The target is an ArsR family transcriptional regulator from Halobacteria.

Target sequence: MSGDSDDAELLALLEDDYAREILTATSAQPMSAERLSQHCDASDSTIYRRVDRLKDHDLIDEQTQFDPDGHHYSVYVSCLESVTVTFEDGEYRIELERRRPAEEDPADRFTRMWQDL

Starting nanobody, numbered sequentially along the chain: QVQLQESGGGLVQPGGSLRLSCAASGFTLKDAILYWVRQAPGEGREWVSVILAYDREPYYADSVKGRFTIARDNVKNTLYLLMDSLKSDDTAVYYCAAIRFGALLGFMRSHWGQGTQVTVSS

A model of the two together, with the target as the first chain:
């Protein structure tokens, strides 16, 4: 398993303010690129670039929703459950836990977030 | 500073109605996930209604569906809970709560009001 190249890119993603905030916001609720642009006060292209990097590492999932007019649009949901960074013998190790963001029942999501309050 | 302030609680007969208000200062309600949460005497707290950030889509706990309505007024920066067909087991302290995702920091913060008492008694 190729960990060293992924570890460096993962550290770079976690250092990136936009990528970090996209992961947090999409963990709290499904978010469209438009809502993420508003939330982060960033351009659509800035959001899409970070979403693409997060997708390359399986940290975010894209799901389709429909607006009231019947047009579809994408929302994003974080796949990141946990990150552990350790430093031993002069090197960093990064361990990720990913979760499949099956469409969680909204009540279960609100209960989960409530318990962390 | 961030503050949530509830009002509108009181004593009401079964079948009656109340409107709770939650005025927010120090942040924009549209940017947060908003809860009404209640706690009956001797019980744990339970969420009763939620509105997502940047959205008007409401969610309700099964125990209040069809009777309660949550609404956000972005102009007044105030959250409402309209309660109809009240029952004795709706008696509780009702709290307004908000979850904010910190801009570009990757953290969430929760904020709570002080609560308002609702008593449904015959």
């Amino acid at each position: 398993m190729s960990g060293d190249s992924d570890d460096a890119e993962l550290l770079a993603l976690l250092e990136d303010d936009y990528a970090r905030e996209i992961l947090t916001a999409t963990s709290a609720q499904p978010m469209s690129a438009e809502r993420l642009s508003q939330h982060c006060d960033a351009s659509d292209s800035t959001i899409y670039r970070r979403v693409d990097r997060l997708k390359d590492h399986d940290l975010i999932d894209e799901q389709t929703q429909f607006d009231p007019d019947g047009h579809h649009y994408s929302v994003y949901v974080s796949c990141l459950e946990s990150v552990t960074v350790t430093f031993e013998d002069g090197e960093y190790r990064i361990e990720l836990e990913r979760r499949r963001p099956a469409e969680e029942d909204p009540a279960d999501r609100f209960t989960r977030m409530w318990q962390d309050l | 500073q961030v503050q949530l302030q509830e009002s509108g609680g009181g004593l009401v007969q079964p079948g009656g109605s109340l409107r709770l208000s939650c005025a927010a200062s120090g942040f924009t309600l549209k940017d947060a996930i908003l809860y009404w949460v209640r706690q009956a005497p001797g019980e744990g707290r339970e969420w009763v209604s939620v509105i997502l950030a940047y959205d008007r889509e409401p969610y309700y706990a099964d125990s209040v569906k069809g009777r309660f309505t949550i609404a956000r007024d972005n102009v007044k920066n105030t959250l409402y809970l309209l309660m109809d067909s009240l029952k004795s087991d709706d008696t509780a302290v009702y709290y307004c709560a908000a979850i904010r995702f910190g801009a570009l920091l990757g953290f969430m913060r929760s904020h709570w009001g002080q609560g308002t008492q609702v008593t449904v008694s015959s």

All structures and binding outcomes here are computer predictions, not measurements.

## Variant 1: positions 55 and 102

Replacing D with F at position 55 and G with Y at position 102 is worth a look, because it greatly impairs predicted binding. In the parent sequence, the best design so far, D55 in CDR2 forms a salt bridge with target R35, while G102 in CDR3 grazes target E21. The variant cannot be placed reliably, perhaps because of the lost charge, the added bulk or both.

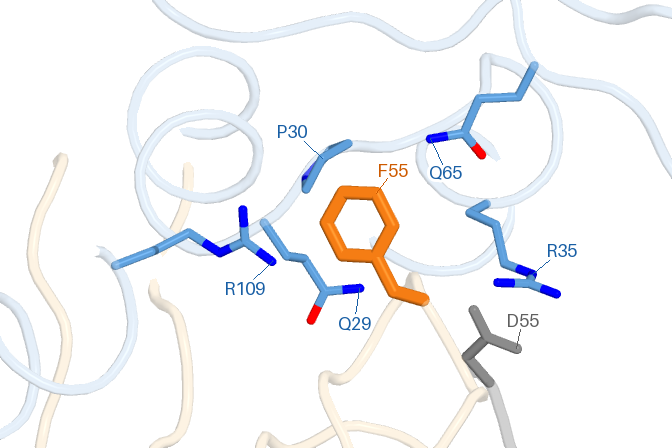
D to F at position 55, overlaid on the parent pose, with the old side chain gray, the new one orange, and target residues including Q29 and R35 blue. Each close-up shows one of several predicted models, with close polar atoms joined by dashes; the description keeps to bonds found in a majority of the models.

## Variant 2: position 106

Per the model, binding after G to K at position 106 drops far below that of the parent sequence. The backbone of this CDR3 glycine hydrogen-bonds to target T24, and with lysine no dependable binding arrangement emerges. Such a close approach may leave no room for a long side chain.

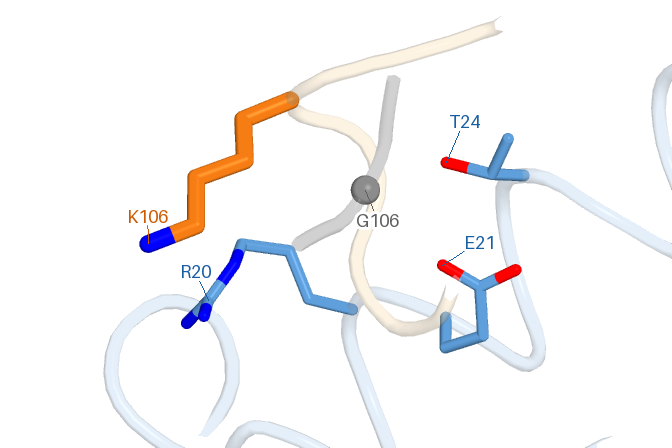
G to K at position 106, overlaid on the parent pose beside target R20, E21 and T24.

## Variant 3: positions 104 and 105

With L to H at position 104 and L to K at position 105, engagement with the target likely fades. Both CDR3 leucines brush target R20, and L104 also grazes target D17. Neither polar replacement holds a steady contact, and lysine may be repelled by the arginine.

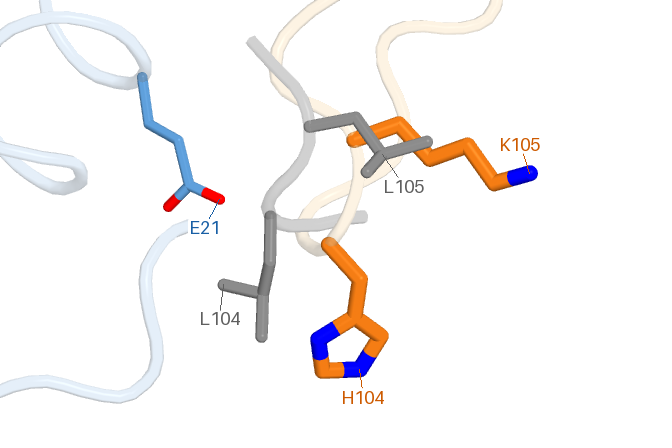
L to H at position 104 and L to K at position 105 near target E21, with the parent overlaid on the new pose.

## Variant 4: positions 53 and 54

A to V at position 53 with Y to E at position 54 deserves attention, because it sharply weakens modelled binding. In the parent's CDR2, the A53 backbone hydrogen-bonds to target Q29. Y54 rests against target M31, R35 and H39, hydrogen-bonding to the last two. The variant's placement is uncertain, but glutamate probably cannot replace that broad aromatic surface.

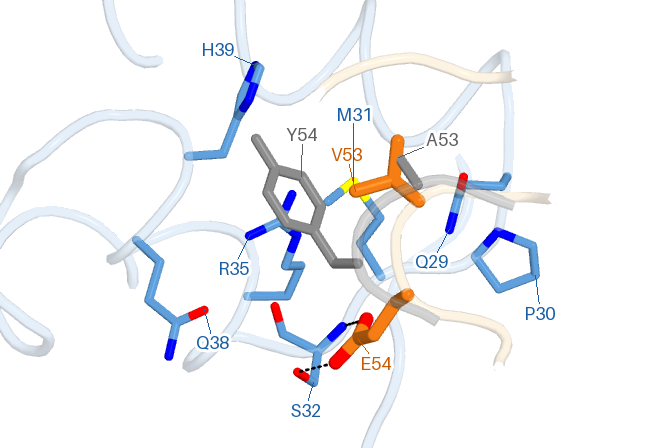
A to V at position 53 and Y to E at position 54, with target Q29, M31, R35 and H39.

## Variant 5: position 107

Computed binding after F to G at position 107 moves strongly upward. Both residues only skim target T24, and the one gain elsewhere is binder D55 packing against target R35. The contacts hardly explain so large an effect, though glycine may let CDR3 bend more comfortably. This variant becomes the parent sequence.

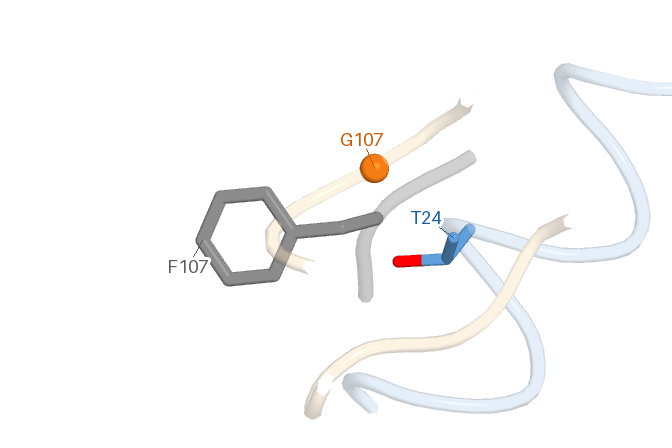
F to G at position 107, beside target T24.

## Variant 6: position 102

With G to D at position 102, engagement likely falls steeply. The glycine lies lightly against target E21, T24 and H39, and the variant finds no convincing fit. Aspartate may crowd this spot or repel target E21.

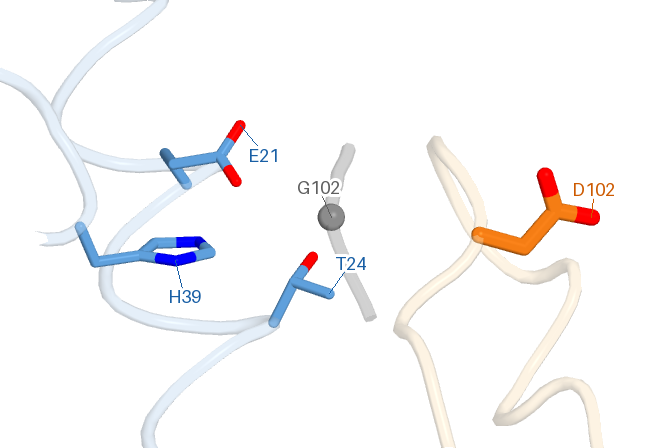
G to D at position 102, overlaid on the parent pose near target E21, T24 and H39.

## Variant 7: positions 55 and 102

D to Q at position 55 with G to N at position 102 merits a look, because it impairs predicted binding. N102 keeps glycine's light contacts, whereas neutral Q55 loses the salt bridge and packing with target R35. The missing charge is a plausible cause, though it is not tested alone.

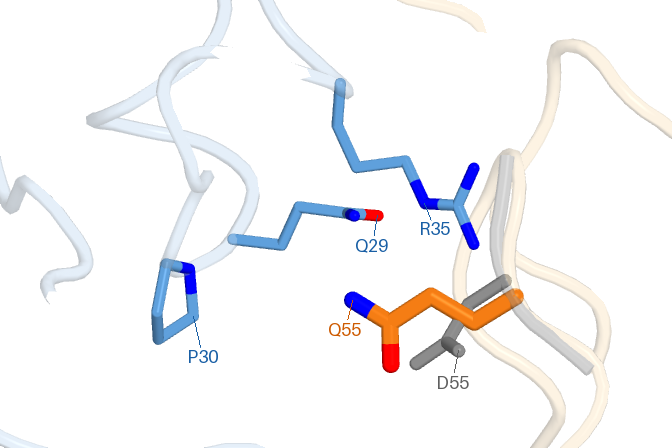
D to Q at position 55, with target Q29, P30 and R35.

## Variant 8: positions 33 and 35

Per the model, binding after I to N at position 33 and Y to W at position 35 moves sharply downward. In CDR1, position 33 trades packing against target A28 and Q29 for a hydrogen bond to Q29. W35 reaches target F110, M113, W114 and L117 but loses tyrosine's hydrogen bond to the F110 backbone. Binder W47 gains target W114 while losing A107 and T111, suggesting that the larger ring disturbs its neighbours.

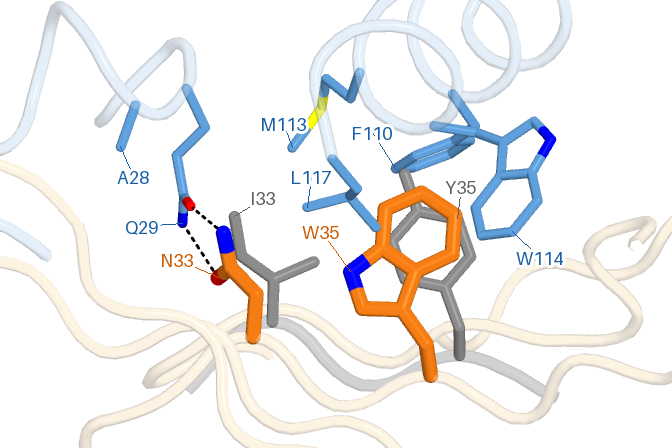
I to N at position 33 and Y to W at position 35, with target Q29, F110, M113 and W114.

## Variant 9: positions 56 and 108

With R to G at position 56 and M to K at position 108, engagement likely weakens. Position 56 has no lasting target contact either way. In CDR3, M108 packs against target S27 and A28, and lysine gives this up, perhaps because its charge favors water.

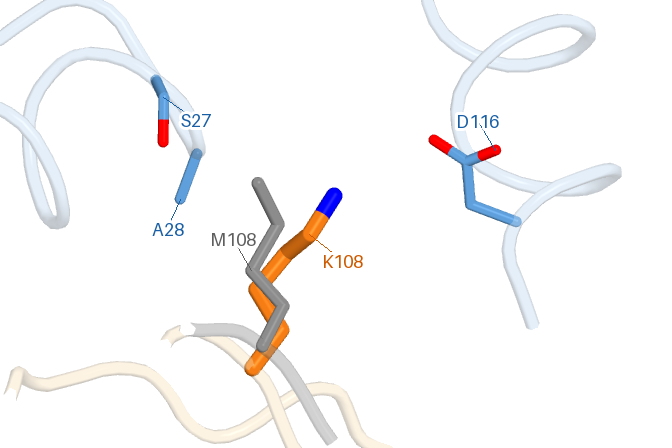
M to K at position 108, with target S27, A28 and D116.

## Variant 10: positions 35 and 102

Y to D at position 35 with G to N at position 102 is instructive, because it severely impairs expected binding. The model cannot settle on a complex. Since variant 7 still docks with N102, suspicion falls on exchanging the tyrosine ring for a charge beside the target's hydrophobic F110.

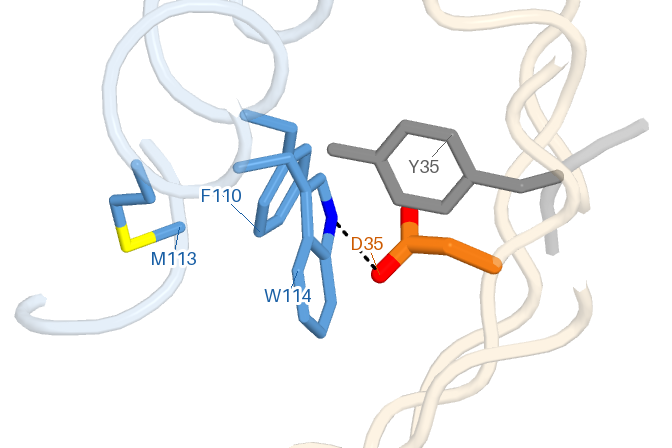
Y to D at position 35, with target F110, M113 and W114.

## Variant 11: positions 50 and 102

Modelled binding after V to I at position 50 and G to N at position 102 drops a long way. V50 sits against target F110, where even one extra carbon may be too much. The variant has no trustworthy placement, and N102 may share the blame.

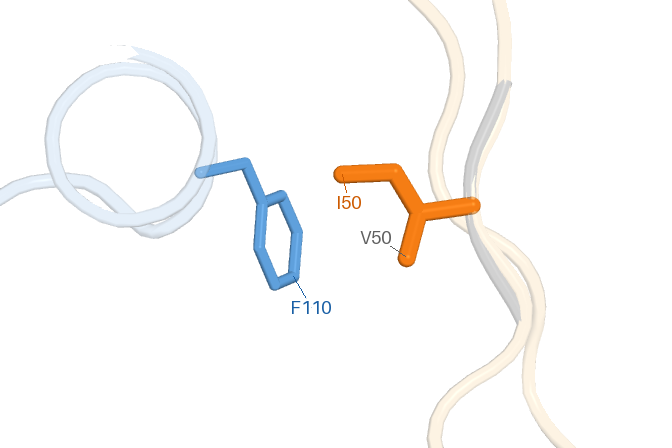
V to I at position 50, overlaid on the parent pose beside target F110.

## Variant 12: positions 59 and 108

With Y to I at position 59 and M to W at position 108, engagement likely intensifies. W108 retains packing against target S27 and A28, adds a hydrogen bond to S27, and reaches M113 and L117. Its large ring and NH group seem suited to this mostly nonpolar patch.

I59 keeps target P106 and exchanges F110 for A107, while binder W47 gains target W114. The gains apparently outweigh losing the binder's Y35 hydrogen bond, L52 packing against target F110, and D55 packing against target R35. Both replacements carry forward.

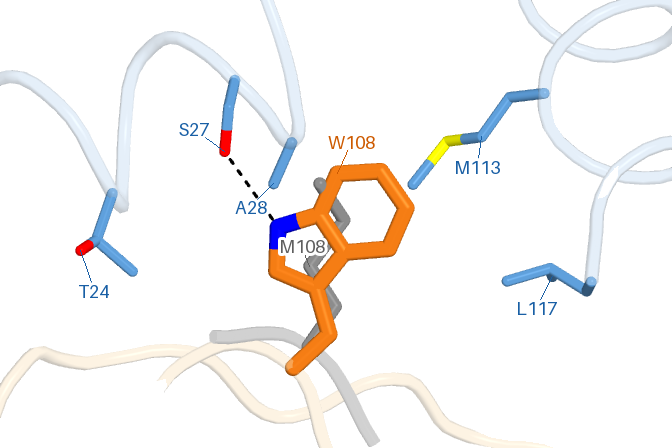
M to W at position 108, with target S27, A28, M113 and L117.

## Variant 13: positions 102 and 103

G to I at position 102 with A to I at position 103 is worth examining, because it greatly reduces predicted binding. A103 lies against target R20 and E21, its backbone hydrogen-bonded to E21. The variant cannot be positioned with confidence, and adjacent branched side chains may distort this stretch of CDR3.

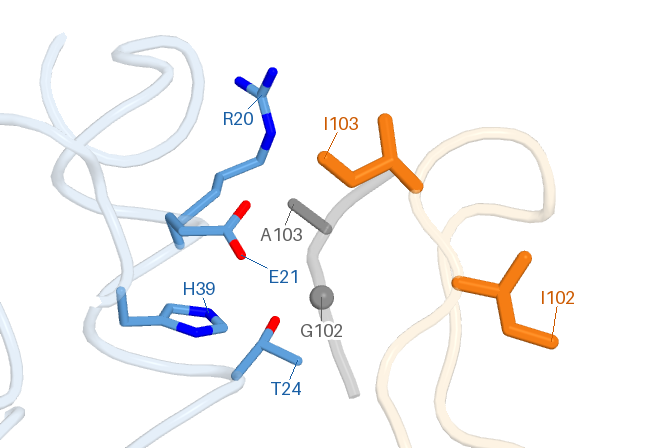
G to I at position 102 and A to I at position 103, overlaid on the parent pose near target R20, E21, T24 and H39.

## Variant 14: position 103

Per the model, binding after A to L at position 103 stays about level. Leucine preserves alanine's contacts and adds target D17, while binder R45 loses its packing against target W114. There seems to be room for a larger residue, but the parent sequence is unchanged.

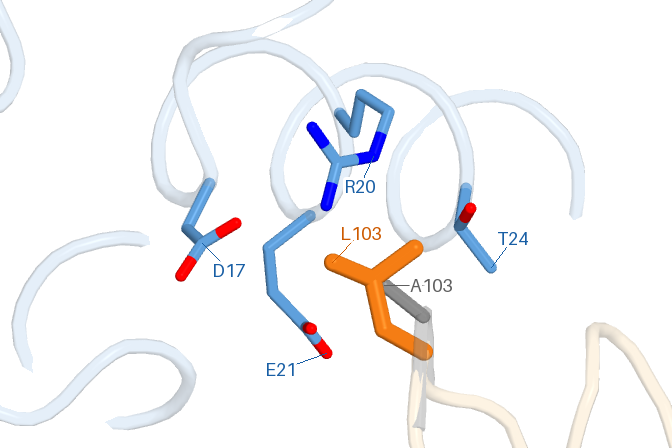
A to L at position 103, with target D17, R20 and E21.

## Variant 15: positions 56 and 103

With R to G at position 56 and A to I at position 103, engagement likely strengthens. I103 adds target D17 to alanine's contacts, just as leucine does, and position 56 still holds no steady contact. The contacts therefore do not reveal whether isoleucine's shape or a change in CDR2 is responsible. Both replacements join the parent sequence.

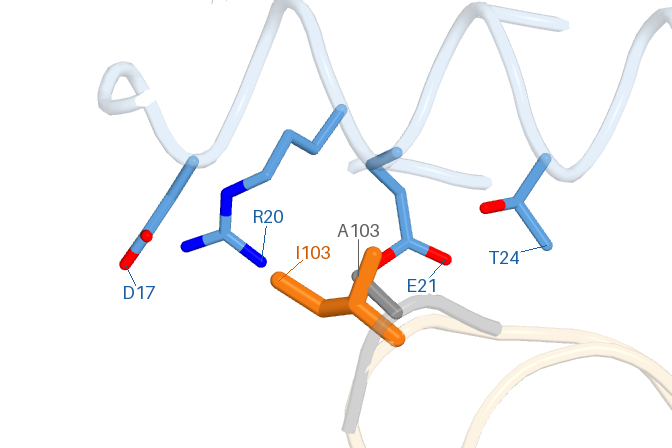
A to I at position 103, with target D17, R20 and E21.

## Variant 16: positions 102 and 108

G to W at position 102 with W to Y at position 108 deserves a look, because it sharply lowers computed binding. Y108 loses its predecessor's hydrogen bond and packing with target S27. W102 finds no stable contact, and neighbouring I103 loses target D17, R20 and the hydrogen bond to E21, suggesting a displaced loop.

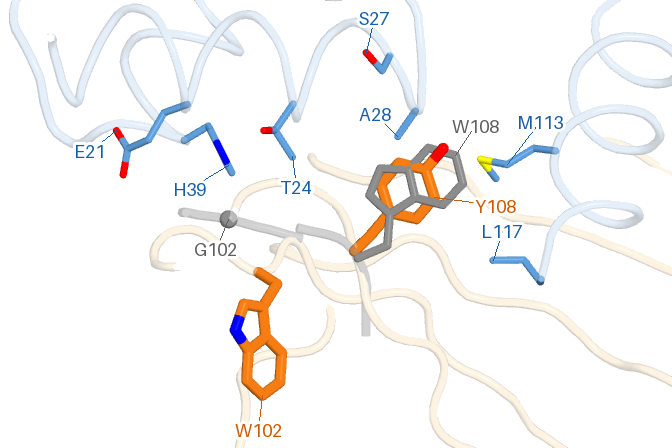
G to W at position 102 and W to Y at position 108, with target E21, S27, A28, M113 and L117.

## Variant 17: position 110

Predicted binding after S to L at position 110 of the binder moves steeply downward. Leucine packs against target L117, which serine only grazes. However, binder W47 loses target W114, and W108 loses its hydrogen bond to target S27. The added bulk may nudge more valuable contacts apart.

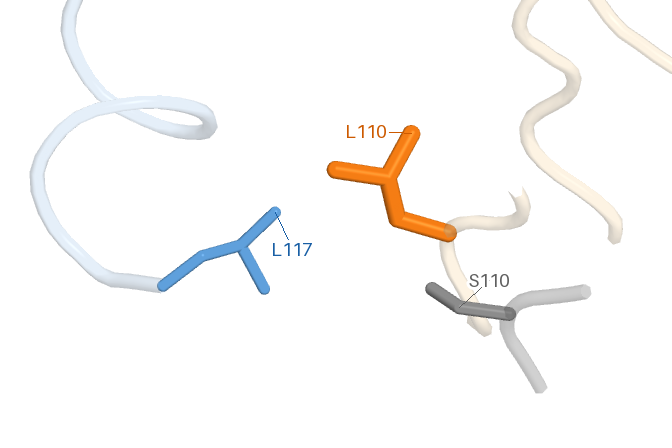
S to L at position 110, beside target L117.

## Variant 18: position 33

With I to A at position 33, engagement likely fades dramatically. I33 spans target A28, Q29 and M113, and the variant yields no reliable complex. Alanine is probably too short to fill that space.

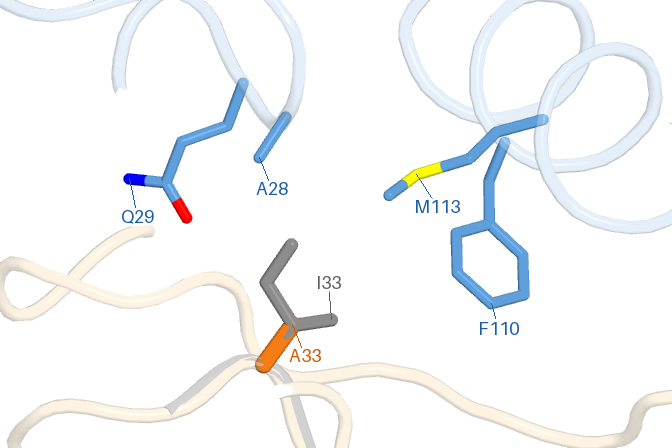
I to A at position 33, overlaid on the parent pose near target A28, Q29 and M113.

## What this target wants from a binder

Variant 15 is the best design, with predicted binding far better than the start and a confidently modelled interface. It carries R to G at position 56, Y to I at position 59, A to I at position 103, F to G at position 107 and M to W at position 108.

Final sequence: QVQLQESGGGLVQPGGSLRLSCAASGFTLKDAILYWVRQAPGEGREWVSVILAYDGEPIYADSVKGRFTIARDNVKNTLYLLMDSLKSDDTAVYYCAAIRFGILLGGWRSHWGQGTQVTVSS

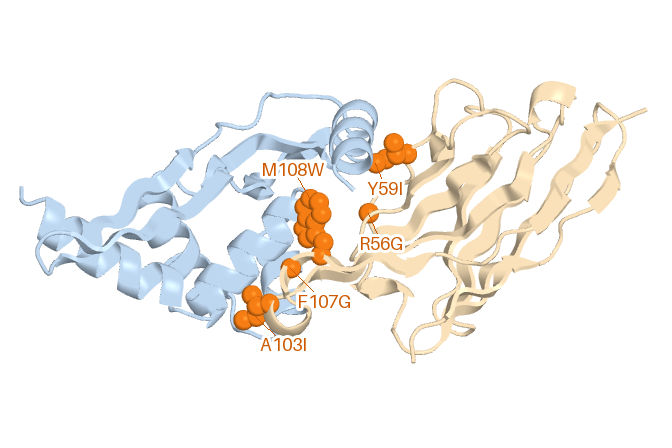
The final complex, with the target pale blue, the binder pale orange and side chains that differ from the start as orange spheres.

The predictions favor a closely fitted hydrophobic face against target F110, M113, W114 and L117, built from binder Y35, V50 and I99 with framework V37, R45, W47 and W112. Binder I59 covers nearby target P106 and A107. Around target A28, they favor isoleucine at position 33 and tryptophan at position 108, which also hydrogen-bonds to target S27. The binder's aromatic Y54 and F101 meet target H39, while I103 lies along target D17, R20 and E21.

The predictions also favor glycine at binder positions 102, 106 and 107. Aspartate at position 55 seems worth keeping, although its salt bridge is not among the final contacts. They disfavor putting charges in place of packing residues, shrinking I33, and adding bulk that gains one contact at the cost of established ones, as leucine does at binder position 110.